# Mutating a nanobody against a bacterial CAP domain-containing protein

The target, a bacterial CAP domain-containing protein: MKVKNTHSILYSFSLLIITFGFITPSYAEKGKNAEQQELIKLINEGRKKKDLKPLKLGQSEDKAAQKWAEHMQKTNDLVHGGFDGAQCIGEGEDAKKVYNAWMGSKPHREGLMGKEYREIGIGKAGKYWVVNLK

The starting nanobody, numbered sequentially along its chain: QVQLQESGGGLVQAGGSLRLSCAASGTILDIFYAGWYRQAPGKERELVASIDLGGSTNYADSVKGRFTISRDNAKNTVYLQMNSLKPEDTAVYYCAVLVPINAGSIRDKRYWGQGTQVTVSS

The predicted pose of the binder on its target:
Amino acid sequence: MKVKNTHSILYSFSLLIITFGFITPSYAEKGKNAEQQELIKLINEGRKKKDLKPLKLGQSEDKAAQKWAEHMQKTNDLVHGGFDGAQCIGEGEDAKKVYNAWMGSKPHREGLMGKEYREIGIGKAGKYWVVNLK
Amino acid sequence: QVQLQESGGGLVQAGGSLRLSCAASGTILDIFYAGWYRQAPGKERELVASIDLGGSTNYADSVKGRFTISRDNAKNTVYLQMNSLKPEDTAVYYCAVLVPINAGSIRDKRYWGQGTQVTVSS
Repeated sequence: MKVKNTHSILYSFSLLIITFGFITPSYAEKGKNAEQQELIKLINEGRKKKDLKPLKLGQSEDKAAQKWAEHMQKTNDLVHGGFDGAQCIGEGEDAKKVYNAWMGSKPHREGLMGKEYREIGIGKAGKYWVVNLK
Repeated sequence: QVQLQESGGGLVQAGGSLRLSCAASGTILDIFYAGWYRQAPGKERELVASIDLGGSTNYADSVKGRFTISRDNAKNTVYLQMNSLKPEDTAVYYCAVLVPINAGSIRDKRYWGQGTQVTVSS
């Protein structure tokens, strides 16, 4: 990860931290930890294999997903909420485990691979995961 | 509709073992997630153990190393093996499952069993 004093706009990630304000189109991976980034990657790789459009992070879906993951962690209860659209919830220590759990379930697999979706939000808090699709 | 039937509870001496079963019947696309919860008199219900379709498990600290959750997907049944039982494990144990509502629709419905009593005498 590398920081440039010329305002790294193109995901030159990087390294330590300097800050810019983000705009919706640049809602970048920087707000997501490595496991959340891996989950987005796994989902989009699966969608590409089915000739589906990749999902892009959507700011409202993502904030709602993170808030709901934190709610489930606080209550220690796996339950849907915090978003009116399509939502996957699950428990898992890492992205690959939760992704494989959803893809091993035909209803969840068909939902994650829904051709109508364009945006994704991803929340993680402790063992709790939330994916919102729009 | 999904119905859950718990069995395997009862009275046991401290240090003993019990195996709880939770059999699901009805219209089931799959059992995406299952958990065992318990509620002792005067206390709030707490999650004891959980297992998802992919096999990932979680346990309350108070039962780690003594209890094991497992599932048999062919039978739509979830189990809780309870070893080295202590009087403080005395409670009504409930199973709960999350079942997808529709193919392609990302929502699950939670169903609860009626509970089974576990009593551990000292």

All structures and binding outcomes described here were computed by a prediction model, and none was measured in an experiment.

Trial 1. The CDR3 mutations Asn102Phe/Arg107Tyr were predicted to make binding far weaker than in the starting design, which served as the reference. Binder Asn102 had only grazed target Pro107, whereas Arg107 had lain against target His80 and hydrogen-bonded to His80, Gln87 and the backbone of Phe83 and Gly85. The variant could not be placed reliably on the target. Losing the arginine seemed the likelier cause, although the two mutations were not separated.

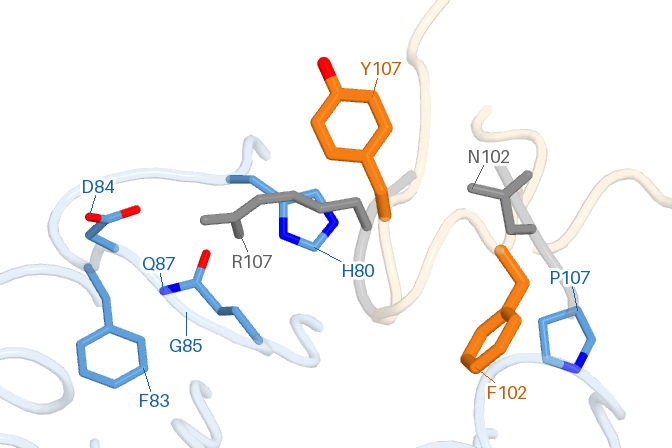
Asn102Phe/Arg107Tyr near target His80, Gln87 and Pro107, with old side chains in gray, new ones in orange and target residues in blue. Only one of the repeated predictions is pictured each time, with dashes for its possible hydrogen bonds; the text follows the consensus of the predictions, so the two can differ.

Trial 2. Pro100Gln, also in CDR3, came out far behind in the prediction. The proline had rested against target Pro107 and His108, and with glutamine no dependable binding arrangement emerged. Proline offers a compact nonpolar ring and restricts its own backbone, so a flexible, polar replacement may have cost both the local fit and the shape of the loop.

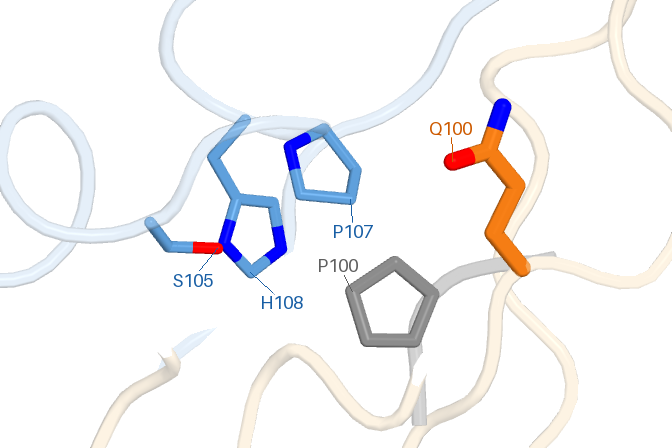
Pro100Gln beside target Ser105, Pro107 and His108.

Trial 3. With Tyr33Phe/Arg107Asn, the modelled interface deteriorated sharply. Tyr33 in CDR1 had contacted target Leu78 and Glu91 and hydrogen-bonded to the latter. Phenylalanine lacks the tyrosine hydroxyl, and asparagine is probably too short to span the target residues that Arg107 had reached. The nanobody's position became uncertain, and either loss could have been responsible.

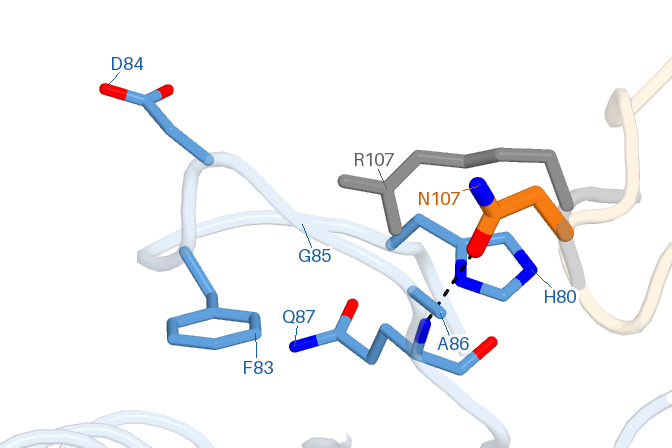
Arg107Asn with target His80 and the stretch from Phe83 to Gln87.

Trial 4. Arg107Leu/Asp108Tyr was expected to hurt binding severely. Binder Asp108 had hydrogen-bonded to target His80 and His108, and had also engaged His80 through its backbone. The mutations replaced neighbouring charged CDR3 residues with largely hydrophobic ones, plausibly a poor match for this polar patch. No trustworthy complex was obtained.

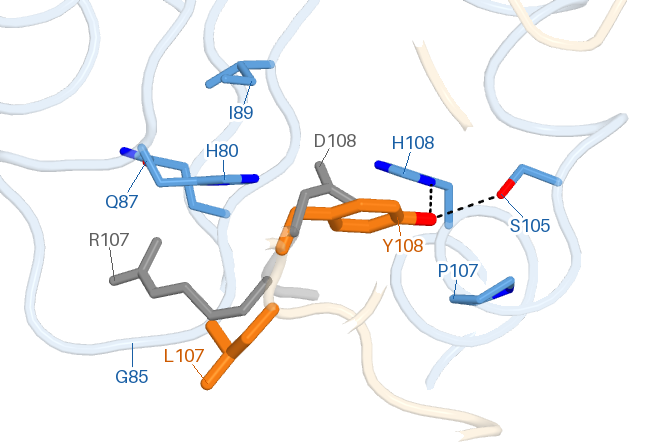
Arg107Leu/Asp108Tyr among target His80, Gly85, Gln87, Ile89 and His108.

Trial 5. Gly104Thr/Asp108His fell far behind the reference in the prediction. Binder Gly104 had only brushed target Pro107, Glu110, Gly111 and Tyr117, though glycine can permit turns that threonine resists. Histidine at binder position 108 removed a carboxylate well suited to accepting hydrogen bonds from the target's histidines. Without a reliable structure of the variant, both explanations remained open.

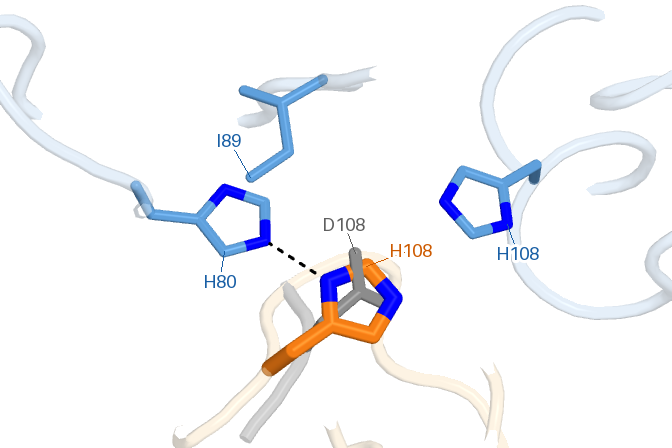
Asp108His next to target His80, Ile89 and His108.

Trial 6. The Gly54Ile variant was predicted to bind more tightly and became the reference. This CDR2 glycine had made no consistent contact, whereas isoleucine settled against target Asn100 and Ala101. The gain probably came from covering an unused stretch of helix with a nonpolar side chain, at a position with no existing side-chain interaction to sacrifice.

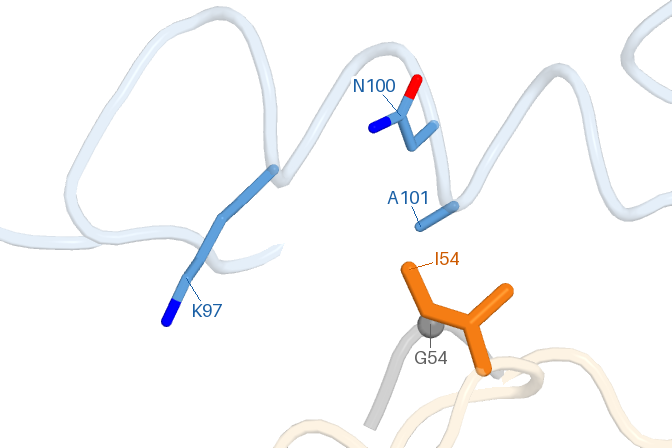
Gly54Ile alongside target Lys97, Asn100 and Ala101.

Trial 7. Arg107Lys/Arg110Phe made the modelled interface much worse and was discarded. In the reference, binder Arg107 still held target His80 and the backbone of Phe83 and Gly85, while Arg110 in CDR3 formed a salt bridge with target Asp77 and touched Val79. Lysine kept the charge but lacked arginine's flat array of hydrogen-bond donors, and phenylalanine could form no salt bridge. Either might explain why the variant found no convincing placement.

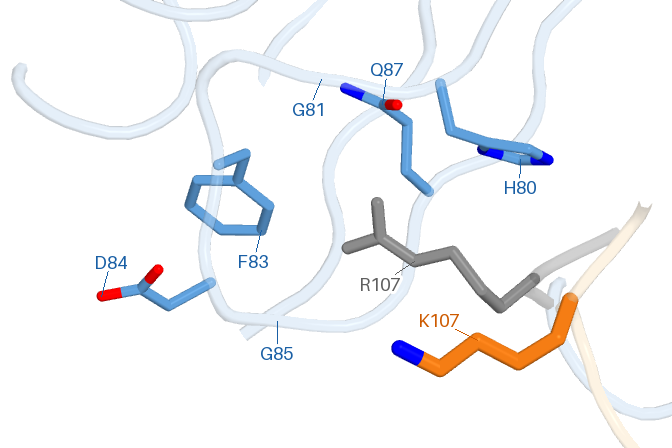
Arg107Lys near target His80, Phe83, Gly85 and Gln87.

Trial 8. Predicted binding was far weaker with Leu98Arg/Arg110His. Leu98 in CDR3 had made a hydrophobic contact with target Leu78, so arginine brought a charge to a nonpolar spot. At binder position 110, the shorter and mostly neutral histidine was unlikely to preserve the salt bridge to target Asp77. The resulting complex was too uncertain to show which mattered more.

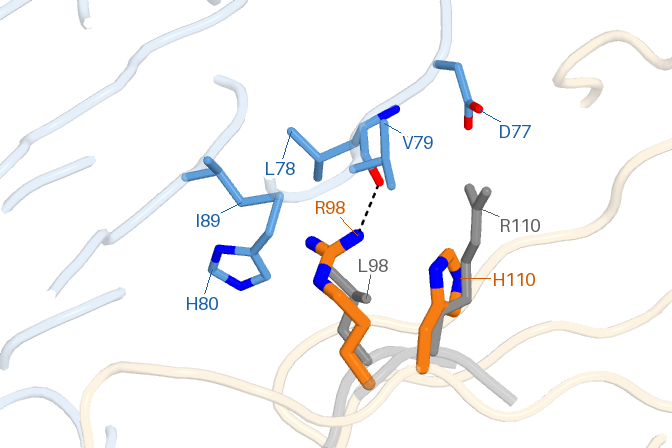
Leu98Arg/Arg110His with target Asp77, Leu78, Val79, His80 and Ile89.

Trial 9. Arg110Ile alone came out far behind in the prediction. Isoleucine could in principle offer nonpolar contact to target Val79, but it could not pair with Asp77, and the nanobody no longer had a well-defined position. This trial isolated binder Arg110 and suggested that its charge and reach mattered. Its loss could have been enough to account for trials 7 and 8.

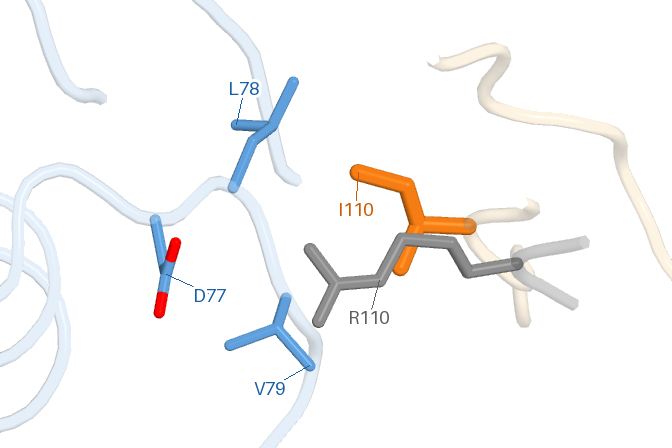
Arg110Ile beside target Asp77, Leu78 and Val79.

Trial 10. The modelled interface improved with Leu53Asn/Ile106Val, and both mutations joined Gly54Ile in the reference. In CDR2, Leu53 had leaned on target Ser105, whereas Asn53 lay against target Ala101 and hydrogen-bonded to its backbone. In CDR3, the smaller Val106 gave up target Leu133 but kept the contacts with Ala86, Gln87, Cys88 and Gly111, including a main-chain hydrogen bond with Gln87. The asparagine's new bond was a plausible source of the gain, but neither mutation was tested alone.

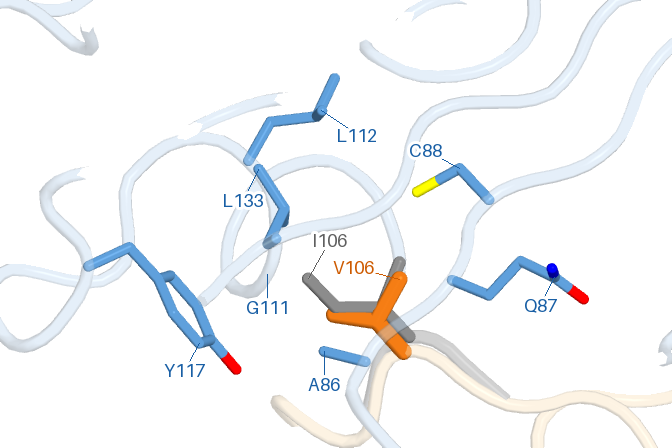
Ile106Val among target Ala86, Gln87, Cys88, Gly111 and Leu133.

Trial 11. The Asn53Phe/Ser105Ala variant was predicted to bind more weakly and was not kept. Binder Phe53 contacted target Gly104 and Ser105 instead of bonding to the Ala101 backbone. The binder's own Ser105, in CDR3, had only skimmed target Pro107, and alanine there made no lasting contact. Together with trial 10, this was consistent with position 53 preferring a small polar residue to a hydrophobic one, though each comparison included another mutation.

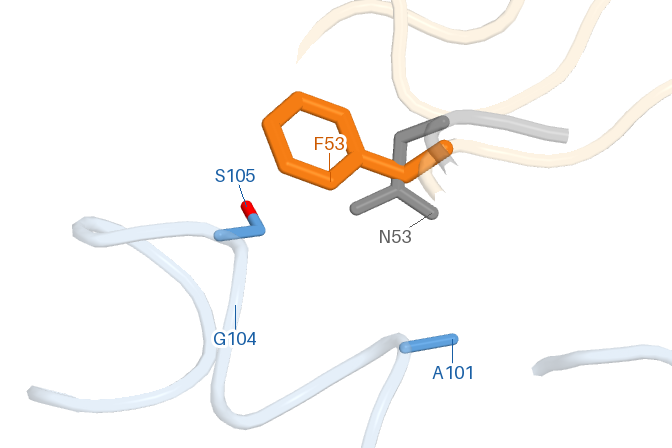
Asn53Phe near target Ala101, Gly104 and Ser105.

Trial 12. Asp108Tyr/Arg110Met was expected to hurt greatly. It removed both the carboxylate that had bonded to target His80 and His108 and the positive charge facing target Asp77, and no credible bound arrangement remained. Methionine is long and flexible but uncharged, so it presumably could not stand in for arginine, while tyrosine may have been too bulky for the aspartate's place.

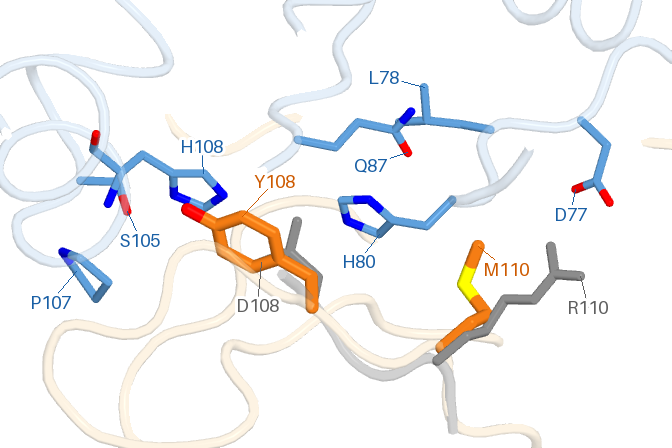
Asp108Tyr/Arg110Met laid onto the reference structure, near target Asp77, His80 and His108.

Trial 13. Asp108Gln/Arg110Lys came out behind in the prediction, leaving the reference unchanged. Binder Lys110 preserved the salt bridge to target Asp77 and exchanged the Val79 contact for a hydrogen bond to the Leu78 backbone. Binder Gln108 still bonded to target His80 through its backbone and touched His108, but its side chain bonded to neither. Elsewhere, hydrogen bonds from binder Tyr37 to target Asp77 and from binder Val106 to target Gln87 disappeared. The surviving salt bridge may have helped make this setback milder than that of trial 12.

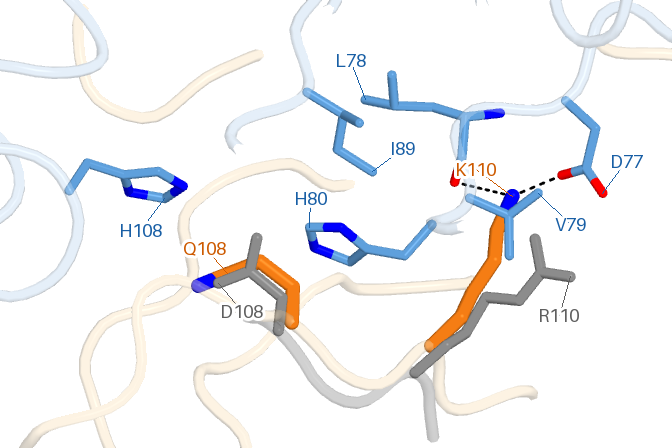
Asp108Gln/Arg110Lys with target Asp77, Leu78, His80 and His108.

Trial 14. With Val106His/Arg107Thr the modelled interface deteriorated, and the pair was dropped. Binder His106 retained only the contact with target Gln87, without the main-chain hydrogen bond. The short Thr107 scarcely reached target His80 and Gln87 and lost the bonds to the Phe83 and Gly85 backbone. A complex could thus still be modelled without Arg107, but this part of CDR3 appeared more loosely attached.

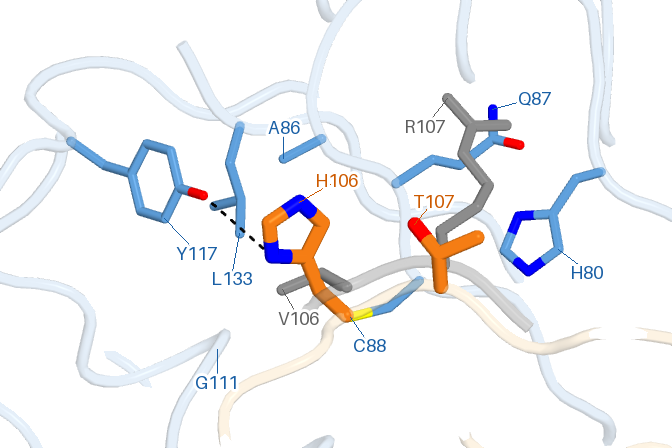
Val106His/Arg107Thr among target His80, Ala86, Gln87, Cys88 and Gly111.

Trial 15. Asp52Asn left predicted binding essentially unchanged, and the reference kept its aspartate. Both side chains at this CDR2 position made only glancing contact with target Glu91 and Ala101. Removing a negative charge near a glutamate might have seemed useful, but the residue was apparently too little engaged for its charge to matter.

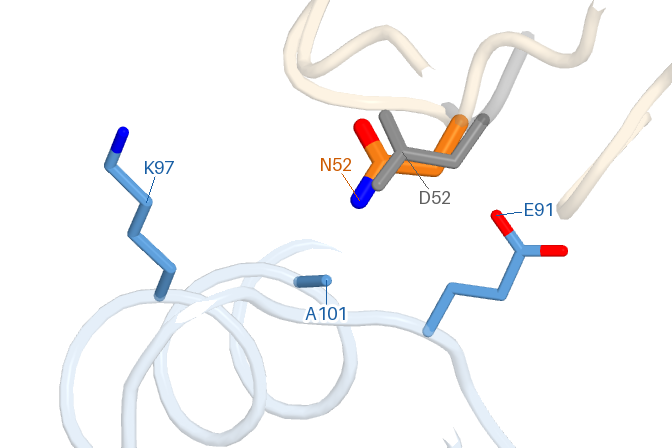
Asp52Asn near target Glu91, Lys97 and Ala101.

Trial 16. Phe32Ile/Ser50Arg came out ahead in the prediction and became the reference. In CDR2, Ser50 had simply hydrogen-bonded to target Glu91, whereas Arg50 formed a salt bridge with it, lay against it and Leu78, and hydrogen-bonded to Tyr128. In CDR1, Ile32 kept the contacts with target Ala101 and His108 but gave up Trp102 and Ser105. Binder Tyr33 shifted its hydrogen bond to the backbone of target Glu91 and gained contact with Gly90. Binder Asn58 also closed in on target Glu91, while binder Arg110 left target Val79. The richer interactions around Glu91 offered a likely explanation, although the share of each mutation was unknown.

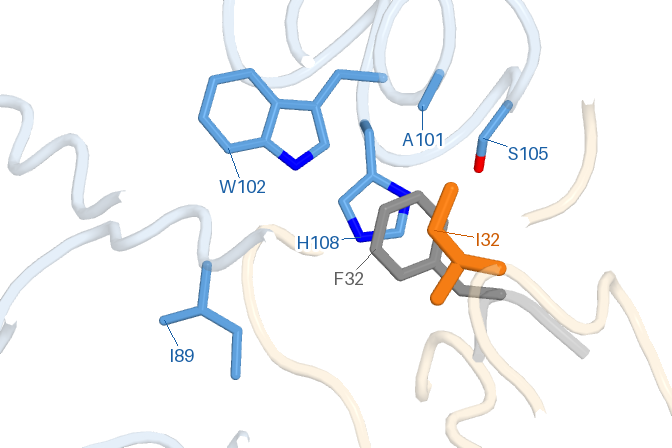
Phe32Ile with target Ile89, Ala101, Trp102, Ser105 and His108.

The best design overall carried Phe32Ile/Ser50Arg/Leu53Asn/Gly54Ile/Ile106Val. Its interface was modelled with confidence, and it was predicted to bind far more tightly than the starting nanobody.

Its sequence was: QVQLQESGGGLVQAGGSLRLSCAASGTILDIIYAGWYRQAPGKERELVARIDNIGSTNYADSVKGRFTISRDNAKNTVYLQMNSLKPEDTAVYYCAVLVPINAGSVRDKRYWGQGTQVTVSS

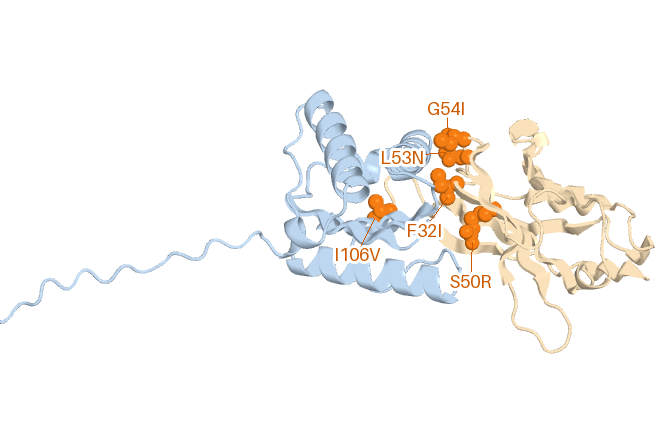
The whole final complex, with the target in pale blue, the binder in pale orange and the side chains that differ from the start as orange spheres.

Against this target, the predictions favored a CDR3 that kept its charged residues: Arg107 reaching target His80 and the Phe83 and Gly85 backbone, Asp108 bonding to target His80 and His108, and Arg110 pairing with target Asp77. They also favored the compact Pro100 against target Pro107 and His108. The evidence was most direct for binder positions 100 and 110, each of which was mutated alone. Aliphatic side chains appeared to suit binder position 98, against target Leu78, and position 106, against target Ala86 and Gly111.

Every predicted gain included a CDR2 mutation. Isoleucine at binder position 54 helped by itself, covering target Asn100 and Ala101. A small hydrogen-bonding residue at binder position 53 and a long, positive one at 50, facing target Glu91, each belonged to a favorable pair. Binder Tyr33 and Asn58 also engaged that glutamate, and position 32 did not require an aromatic ring in the presence of Arg50. The changes to avoid, on these predictions, were replacing Pro100 and exchanging the charged CDR3 residues for hydrophobic, aromatic or shorter neutral side chains.